# Mutating a minibinder against the flagellar protein FlgN

Target, bacterial FlgN: MPNQNPELTMPDQLALQTWIAQETALYEELLDWLQQEQRHLIKLEIEELFKTVRAKESLLPRLLAAREKRQNYLNRLGLTPSGETSGLTGLAALIKQQRRRLASLTKQISQVNLQNRTLIQDGLEIIQEFMDLALGAQVGPRTYQRQGILNHASGSAGFNRQV

Starting minibinder: MSKKEKIEKEFRQELYNFFRKFFKMLREAEEIDDEEERKEAIEELIEYMGEIKEAFNFYERLRNTSKFIDKIFNDDDDDDDDD

In silico complex, binder last:
Amino acid sequence: MPNQNPELTMPDQLALQTWIAQETALYEELLDWLQQEQRHLIKLEIEELFKTVRAKESLLPRLLAAREKRQNYLNRLGLTPSGETSGLTGLAALIKQQRRRLASLTKQISQVNLQNRTLIQDGLEIIQEFMDLALGAQVGPRTYQRQGILNHASGSAGFNRQV
Amino acid sequence: MSKKEKIEKEFRQELYNFFRKFFKMLREAEEIDDEEERKEAIEELIEYMGEIKEAFNFYERLRNTSKFIDKIFNDDDDDDDDD
Repeated sequence: MPNQNPELTMPDQLALQTWIAQETALYEELLDWLQQEQRHLIKLEIEELFKTVRAKESLLPRLLAAREKRQNYLNRLGLTPSGETSGLTGLAALIKQQRRRLASLTKQISQVNLQNRTLIQDGLEIIQEFMDLALGAQVGPRTYQRQGILNHASGSAGFNRQV
Repeated sequence: MSKKEKIEKEFRQELYNFFRKFFKMLREAEEIDDEEERKEAIEELIEYMGEIKEAFNFYERLRNTSKFIDKIFNDDDDDDDDD
């Protein structure tokens, strides 16, 4: 049997390291935007919140594409979970390390994202409570005008469609 | 006061100031006798309430993006983590 400890070719090693670095950077960027979003939710900095949502919406398709590209590249190299791929022991160690790093970032992302969703939901409930109070403030002969004002404001034509 | 209570108090204060102004405008509009002037005042109230509806829709957009992120990251092996 020949020596079973060959190294990954330099072009393949460089390409894999590049893909791993790109995916990790996108996870780190998303975490940073989520942490900024949390600060802006707490401080009610609406203009900055608008920037965070646009950034996340732009980032997420790139993150999904990077995930898919990494998976497809590993499949082409024969690094499937079937296990006995000859000659790629060093690459398997890199992939394992990268999975652990991405898993750590995934936990942090999930935790901050859940915290932010709680703040967002609390805000939605408070906004709705105040809109309900405005509906309940009906006095005198102009009640239909007040109800029409509130119904118009609560109608369709969301922020995303008009902006 | 907890962090959650402080955030809630500040958010309520912002909305209280908004609705105090709204109700002042509504009372003033109710006292306008001229039909054209009253119509203009009502249009301003509709536009003003439209701003709060836009804020609601923006928070819904934030929530929808958060749910999408949750979907992306819930396919990992987090259920096996006992930490």

The site is largely helical. The binder's first helix lies against a hydrophobic stretch of the target that includes Ile126, Ile127 and Phe130, with charged target residues such as Asp122, Glu129 and Arg146 nearby. Its second helix runs past target Leu124, Ile120 and Val53 toward Leu60 and Tyr27.

All structures here are predicted, and every effect is computed at the modelled interface, not measured. Each round starts from the current lead and is compared with it. Mutated residues are always the binder's.

## Round 1: glutamate in place of Ile42

Binder Ile42, in the second helix, has no steady target contact. With glutamate there, predicted binding is essentially unchanged. The new carboxylate hydrogen-bonds to target Gln145, but apparently adds little, and the starting design remains the lead.

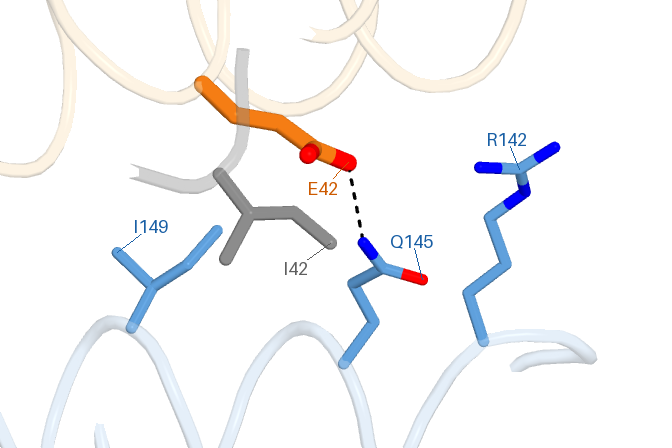
Glutamate in place of Ile42 near target Arg142, Gln145 and Ile149, with the old side chain gray, the new one orange and target residues blue. Dashes in these pictures mark polar contacts in a single prediction; the text follows the consensus of the predictions, so the two can differ.

## Round 2: tryptophan in place of Phe19, glutamine in place of Arg38

Phe19 rests on target Phe130 and Ala134, while Arg38 has no stable partner. The predicted effect of the pair is neutral, and neither is kept. Tryptophan holds Phe130 but lets go of Ala134, and glutamine finds no partner. Another aromatic ring seems acceptable at position 19.

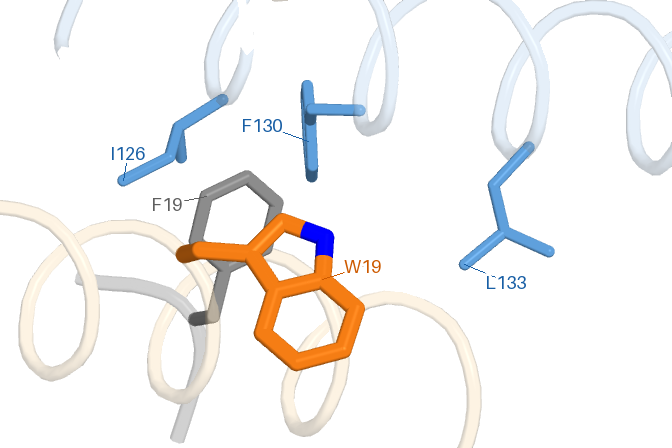
Tryptophan in place of Phe19 by target Ile126, Phe130 and Leu133, with the old binder laid onto the new pose.

## Round 3: alanine in place of Ser66

Ser66 hydrogen-bonds to target Asn113 and Arg117 through both side chain and backbone. The modelled interface holds level with alanine, so the lead stands. The backbone bond to Asn113 and the packing against Arg117 survive, suggesting that the hydroxyl is dispensable.

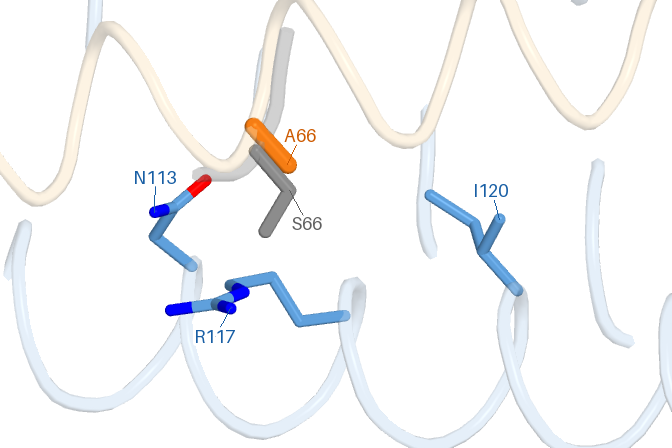
Alanine in place of Ser66 beside target Asn113, Arg117 and Ile120.

## Round 4: lysine in place of Ile72

Ile72 touches target Leu64 and makes a backbone hydrogen bond to Arg67. Lysine makes no real difference to predicted binding and is not adopted. Both contacts persist, probably because lysine's hydrocarbon stem can stand in for isoleucine.

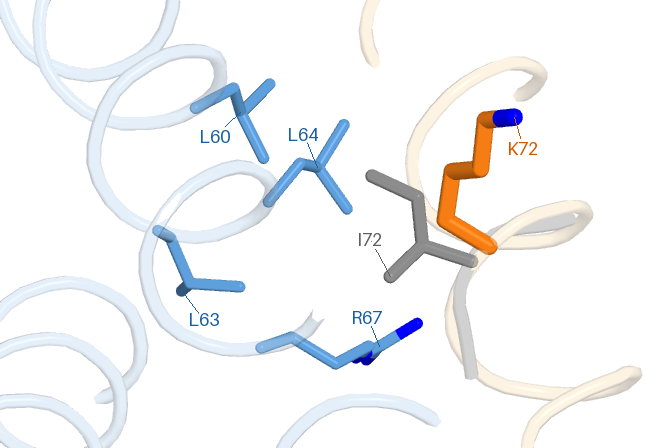
Lysine in place of Ile72 near target Leu60, Leu63, Leu64 and Arg67.

## Round 5: leucine in place of Phe58

Phe58, in the second helix, sits against target Leu49, Phe50 and Val53. Leucine is predicted to strengthen binding, and this design becomes the current lead. It keeps the same partners, while binder Tyr59 and Leu62 now reach target Leu49, and Leu62 also meets Glu37. The smaller side chain may let the helix settle closer to this hydrophobic patch.

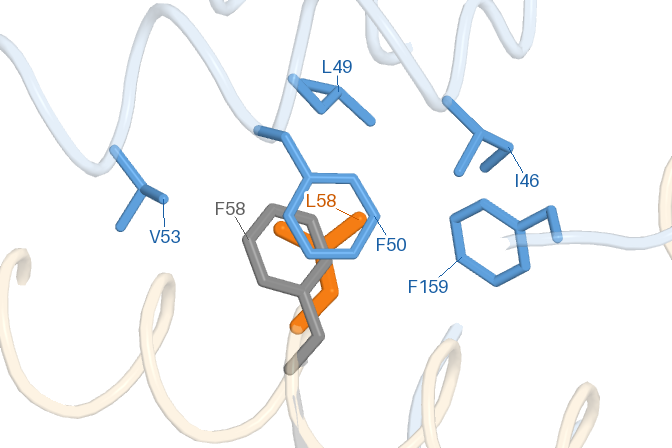
Leucine in place of Phe58 among target Ile46, Leu49, Phe50, Val53 and Phe159.

## Round 6: leucine in place of Glu51

Glu51 makes no lasting contact with the target. The predicted effect of leucine is negligible, and the lead is unchanged. Leucine finds no partner either. The pose shifts, and target Asp122 trades its salt bridge with binder Lys4 for one with Arg12, without evident gain.

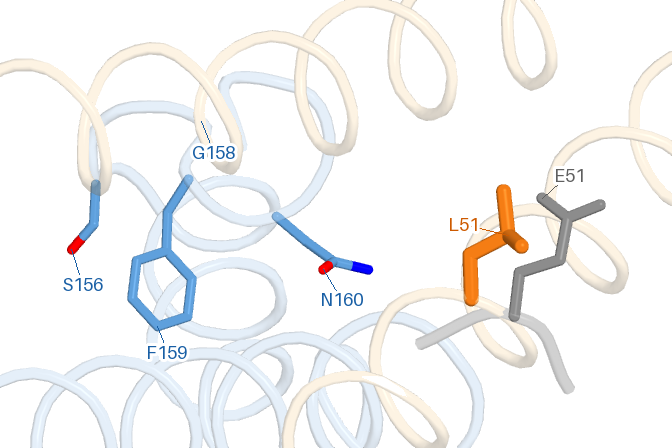
Leucine in place of Glu51 near target Ser156, Gly158, Phe159 and Asn160.

## Round 7: arginine in place of Glu30

Glu30, in the first helix, forms a salt bridge with target Arg146. With arginine, the modelled interface deteriorates, so glutamate stays. The bridge is gone, the new side chain lies against target Thr143, and the pose moves. Replacing an attraction with a like charge is the likely cause.

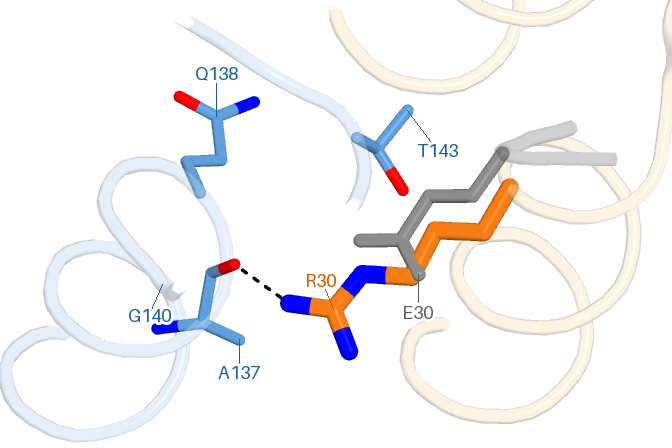
Arginine in place of Glu30 near target Ala137, Gln138, Gly140 and Thr143, with the old binder laid onto the new pose.

## Round 8: glutamate in place of Phe19

Phe19 still covers target Phe130 and Ala134. Glutamate is predicted to diminish binding and is dropped. It touches only Phe130. Tryptophan had the same reduced contact in round 2 with no net penalty, so the problem is probably a charge on a nonpolar surface.

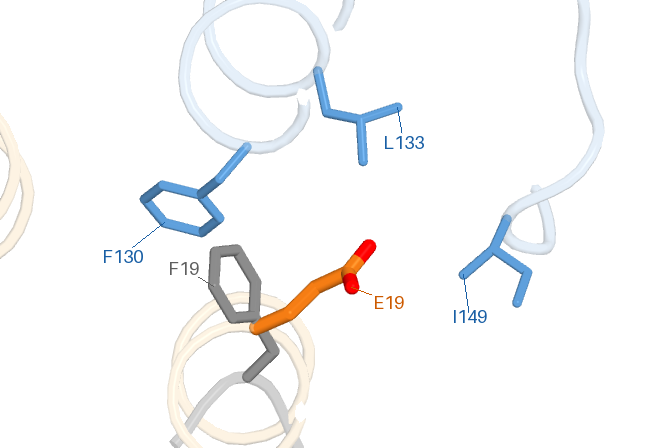
Glutamate in place of Phe19 near target Phe130, Leu133 and Ile149, with the old binder laid onto the new pose.

## Round 9: leucines in place of Phe11 and Tyr59

Phe11 contacts target Leu44, Gly123, Ile126 and Ile127. Tyr59 spans target Leu41, Leu49, Ile120, Gly123, Leu124 and Ile127. Predicted binding stays about the same, and the lead keeps both rings. Leu11 reaches only Leu44 and Leu119, and Leu59 only Ile120, Gly123 and Leu124. New contacts elsewhere, including a salt bridge from binder Arg12 to target Asp122, may offset the thinner packing.

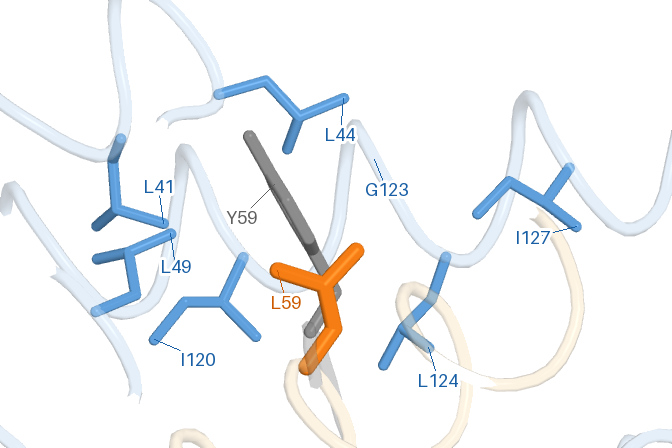
Leucine in place of Tyr59 among target Leu41, Leu44, Leu49, Ile120, Gly123, Leu124 and Ile127.

## Round 10: methionine in place of Leu62, serine in place of Asp77

Leu62 nestles among target Glu37, Leu49, Val53 and Ile120, whereas Asp77, in the acidic tail, has no steady contact. Together the mutations are predicted to boost binding, and both enter the current lead. Met62 exchanges Glu37 for Leu41, and binder Phe56 picks up target Phe159. Flexible methionine plausibly suits this hydrophobic pocket. Ser77 has no partner, but the two contributions cannot be separated.

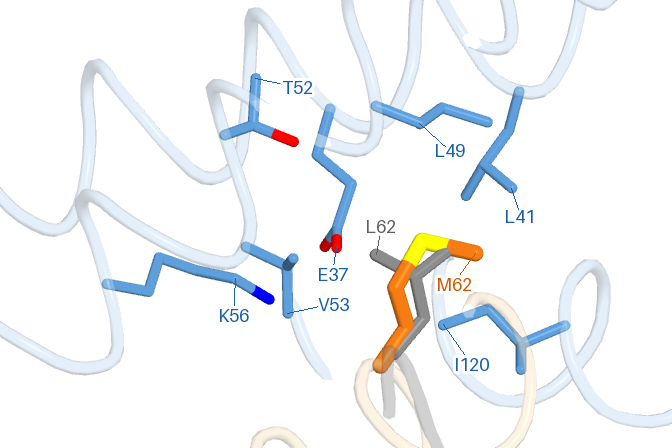
Methionine in place of Leu62 among target Glu37, Leu41, Leu49, Thr52, Val53, Lys56 and Ile120.

## Round 11: methionine in place of Arg12

Arg12 lies across target Ile126 and Phe130 and pairs with Glu129. The predicted effect of methionine is negative, so arginine stays. Only the Ile126 contact remains. Arginine likely suits this spot because its stem packs while its tip meets an opposite charge.

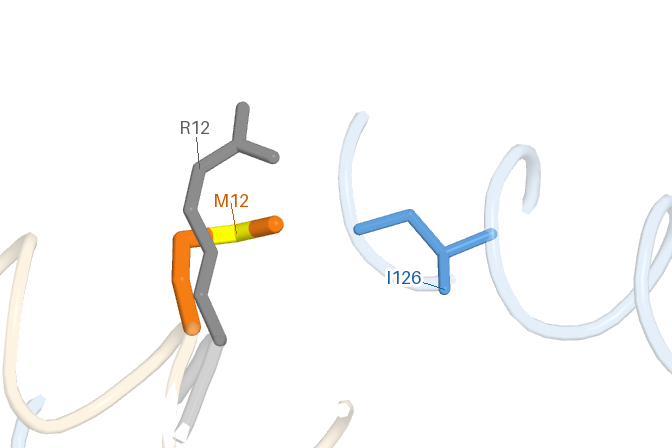
Methionine in place of Arg12 beside target Ile126, with the old binder laid onto the new pose.

## Round 12: glutamine in place of Lys4, arginine in place of Glu30

Lys4 forms a salt bridge with target Asp122. Glu30 pairs with target Arg146 and now also makes a backbone hydrogen bond to Arg142. The combination is predicted to weaken binding and is set aside. The pose shifts, Gln4 rests on target Gln115, and Arg30 has no steady contact. Round 7 suggests that Arg30 could account for the loss, leaving glutamine's part unknown.

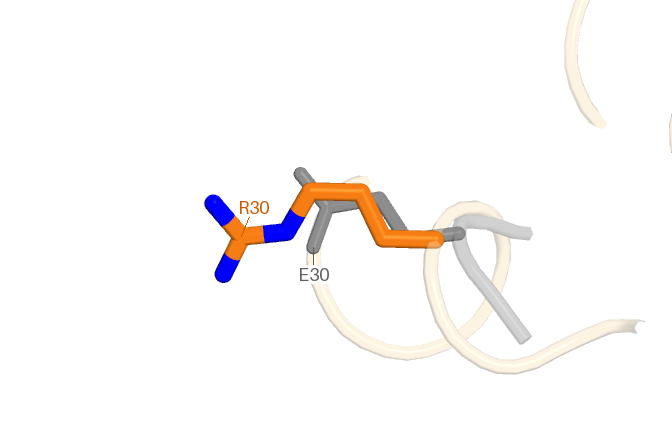
Arginine in place of Glu30, with the old binder laid onto the new pose and no target residue close enough to draw.

## Round 13: leucine in place of Arg38, tyrosine in place of Ile72

In the current lead, Arg38 touches target Arg142 despite their like charges, and Ile72 lies against target Leu64 and Arg67. The modelled interface deteriorates, and neither mutation is retained. Leu38 loses contact, while Tyr72 adds target Tyr27 and Leu63, hydrogen-bonding to the latter's backbone. Contacts lost along the first helix may outweigh this, but neither mutation can be singled out.

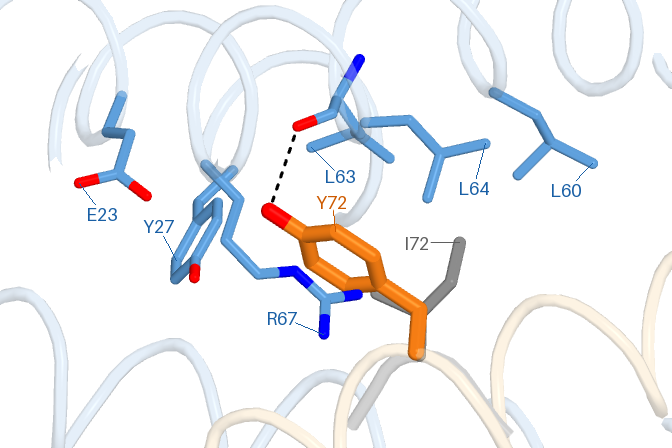
Tyrosine in place of Ile72 among target Glu23, Tyr27, Leu60, Leu63, Leu64 and Arg67.

## Round 14: tryptophan in place of Phe23, isoleucine in place of Thr65

Phe23 touches target Ala134, and Thr65 leans on target Lys56. For this pair the predicted effect is negative, and the lead stands. Trp23 moves onto target Phe130, which binder Arg12 and Tyr16 give up, while Ile65 spreads over target Val53, Lys56 and Glu57. Either larger side chain might disturb the fit.

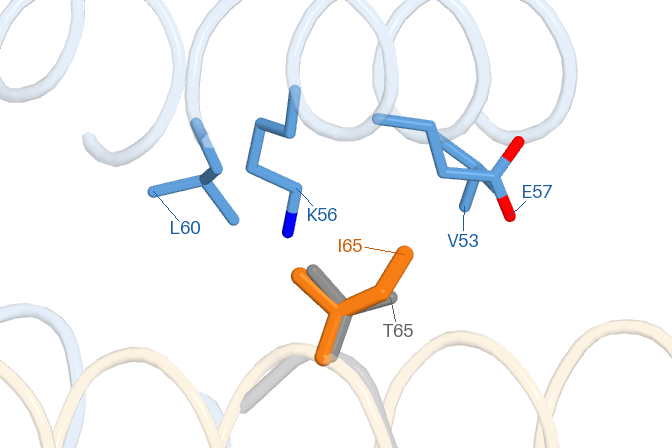
Isoleucine in place of Thr65 beside target Val53, Lys56, Glu57 and Leu60.

## Round 15: leucine in place of Phe11, histidine in place of Glu30

Phe11 fills the patch around target Leu44, Ile126 and Ile127, and Glu30 engages target Arg142 and Arg146. These mutations are predicted to diminish binding and are discarded. Leu11 loses Ile127, and His30 holds neither arginine. Since Leu11 was tolerated in round 9, albeit in a different background, the missing carboxylate is the likelier cause.

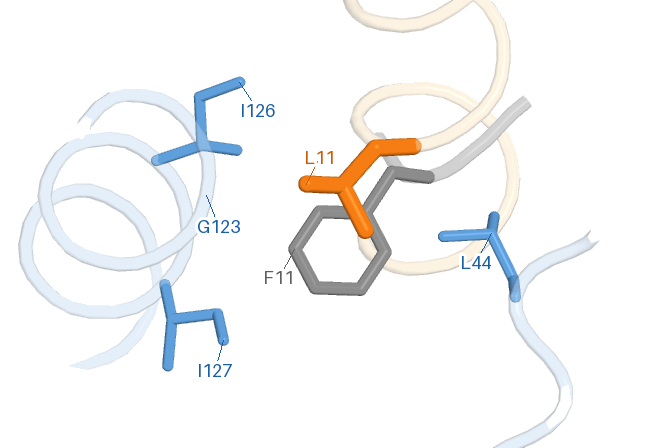
Leucine in place of Phe11 among target Leu44, Gly123, Ile126 and Ile127.

## Round 16: isoleucine in place of Thr65

Thr65, the neighbor of target Lys56, now changes alone. Isoleucine is predicted to weaken binding, so threonine stays. It again adds target Val53 and Glu57, while the first helix loses contacts with target Asp122, Ile126 and Phe130. Nonpolar bulk may fit poorly between charged residues, though the local contacts do not settle this. This mutation could suffice to explain round 14.

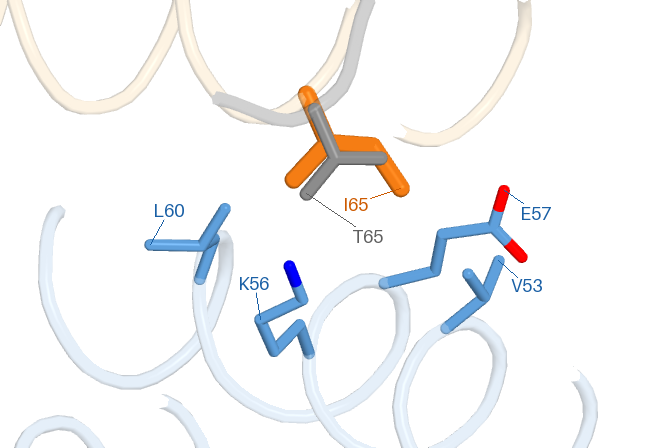
Isoleucine alone in place of Thr65, near target Val53, Lys56, Glu57 and Leu60.

## Round 17: proline in place of Glu30, glutamine in place of Ile42

Glu30 holds target Arg142 and Arg146, and in this lead binder Ile42 packs against target Gln145 and Ile149. The modelled interface deteriorates, and the lead is kept. Neither new residue makes a steady contact. Proline removes the charge and may distort the helix, while glutamine gives up nonpolar packing, so both could contribute.

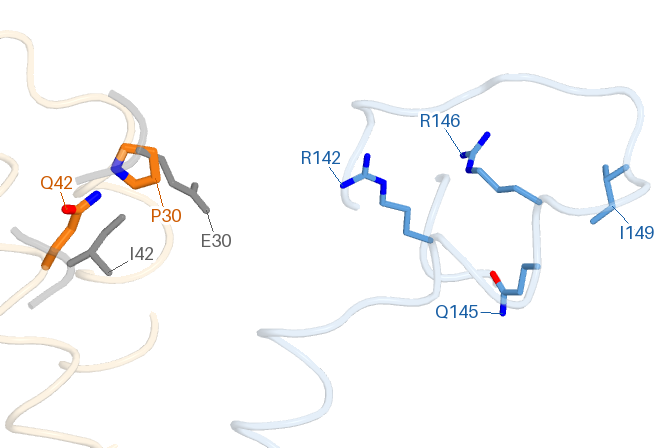
Proline in place of Glu30 and glutamine in place of Ile42, near target Arg142, Gln145, Arg146 and Ile149.

## Round 18: phenylalanine in place of Asn57, tyrosine in place of Asp70

Asn57 only grazes target Ser156, while Asp70 forms a salt bridge with target Arg117. The predicted effect is negative, and both are left out. The pose shifts, Phe57 finds no partner, and Tyr70 just brushes target Asn113. The lost salt bridge is a plausible cause, though it is not tested alone.

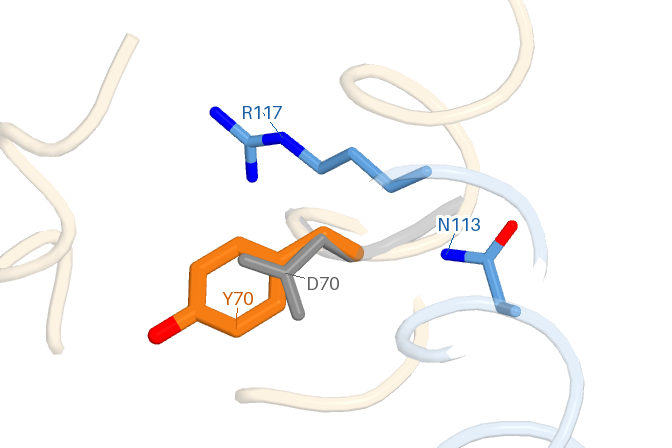
Tyrosine in place of Asp70 beside target Asn113 and Arg117.

## The resulting design

The best design is the lead from round 10, with leucine in place of Phe58, methionine in place of Leu62 and serine in place of Asp77. Its interface is confidently modelled, and it is predicted to bind far better than the start.

Final minibinder: MSKKEKIEKEFRQELYNFFRKFFKMLREAEEIDDEEERKEAIEELIEYMGEIKEAFNLYERMRNTSKFIDKIFNDDSDDDDDD

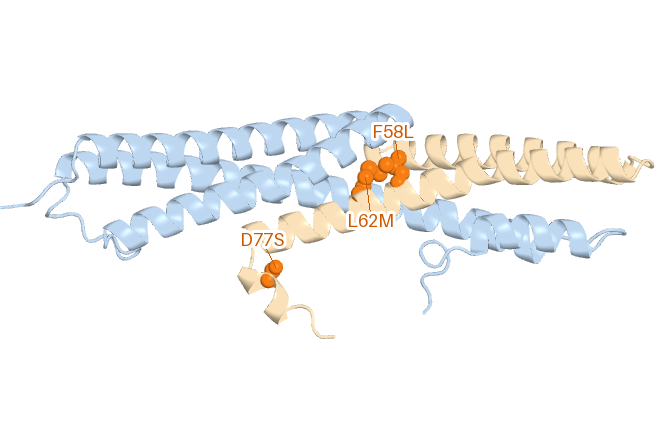
The whole final complex, with the target pale blue, the binder pale orange and side chains that differ from the start as orange spheres.

## What FlgN wants from a binder

The predictions favor a hydrophobic core with aliphatic side chains facing target Leu49 and Val53: leucine at binder position 58 and, less certainly, methionine at 62. Position 19 appears to need a nonpolar group against target Phe130, with aromatic rings tolerated and glutamate disfavored. Binder Phe11 and Tyr59 pack broadly, although leucines can replace them together. Binder Phe56, Phe68, Ile69 and Phe73 extend the packing but are untested.

Around that core, the models favor complementary charges: glutamate at 30 for target Arg146, arginine at 12 for target Glu129 and, tentatively, aspartate at 70 for target Arg117. Every design lacking Glu30 is predicted to bind less well than its lead. Position 66 accepts serine or alanine, while 65 prefers threonine to isoleucine.

The predictions argue against removing those charge pairs, placing a charge at 19, or adding bulk merely to touch more of the target.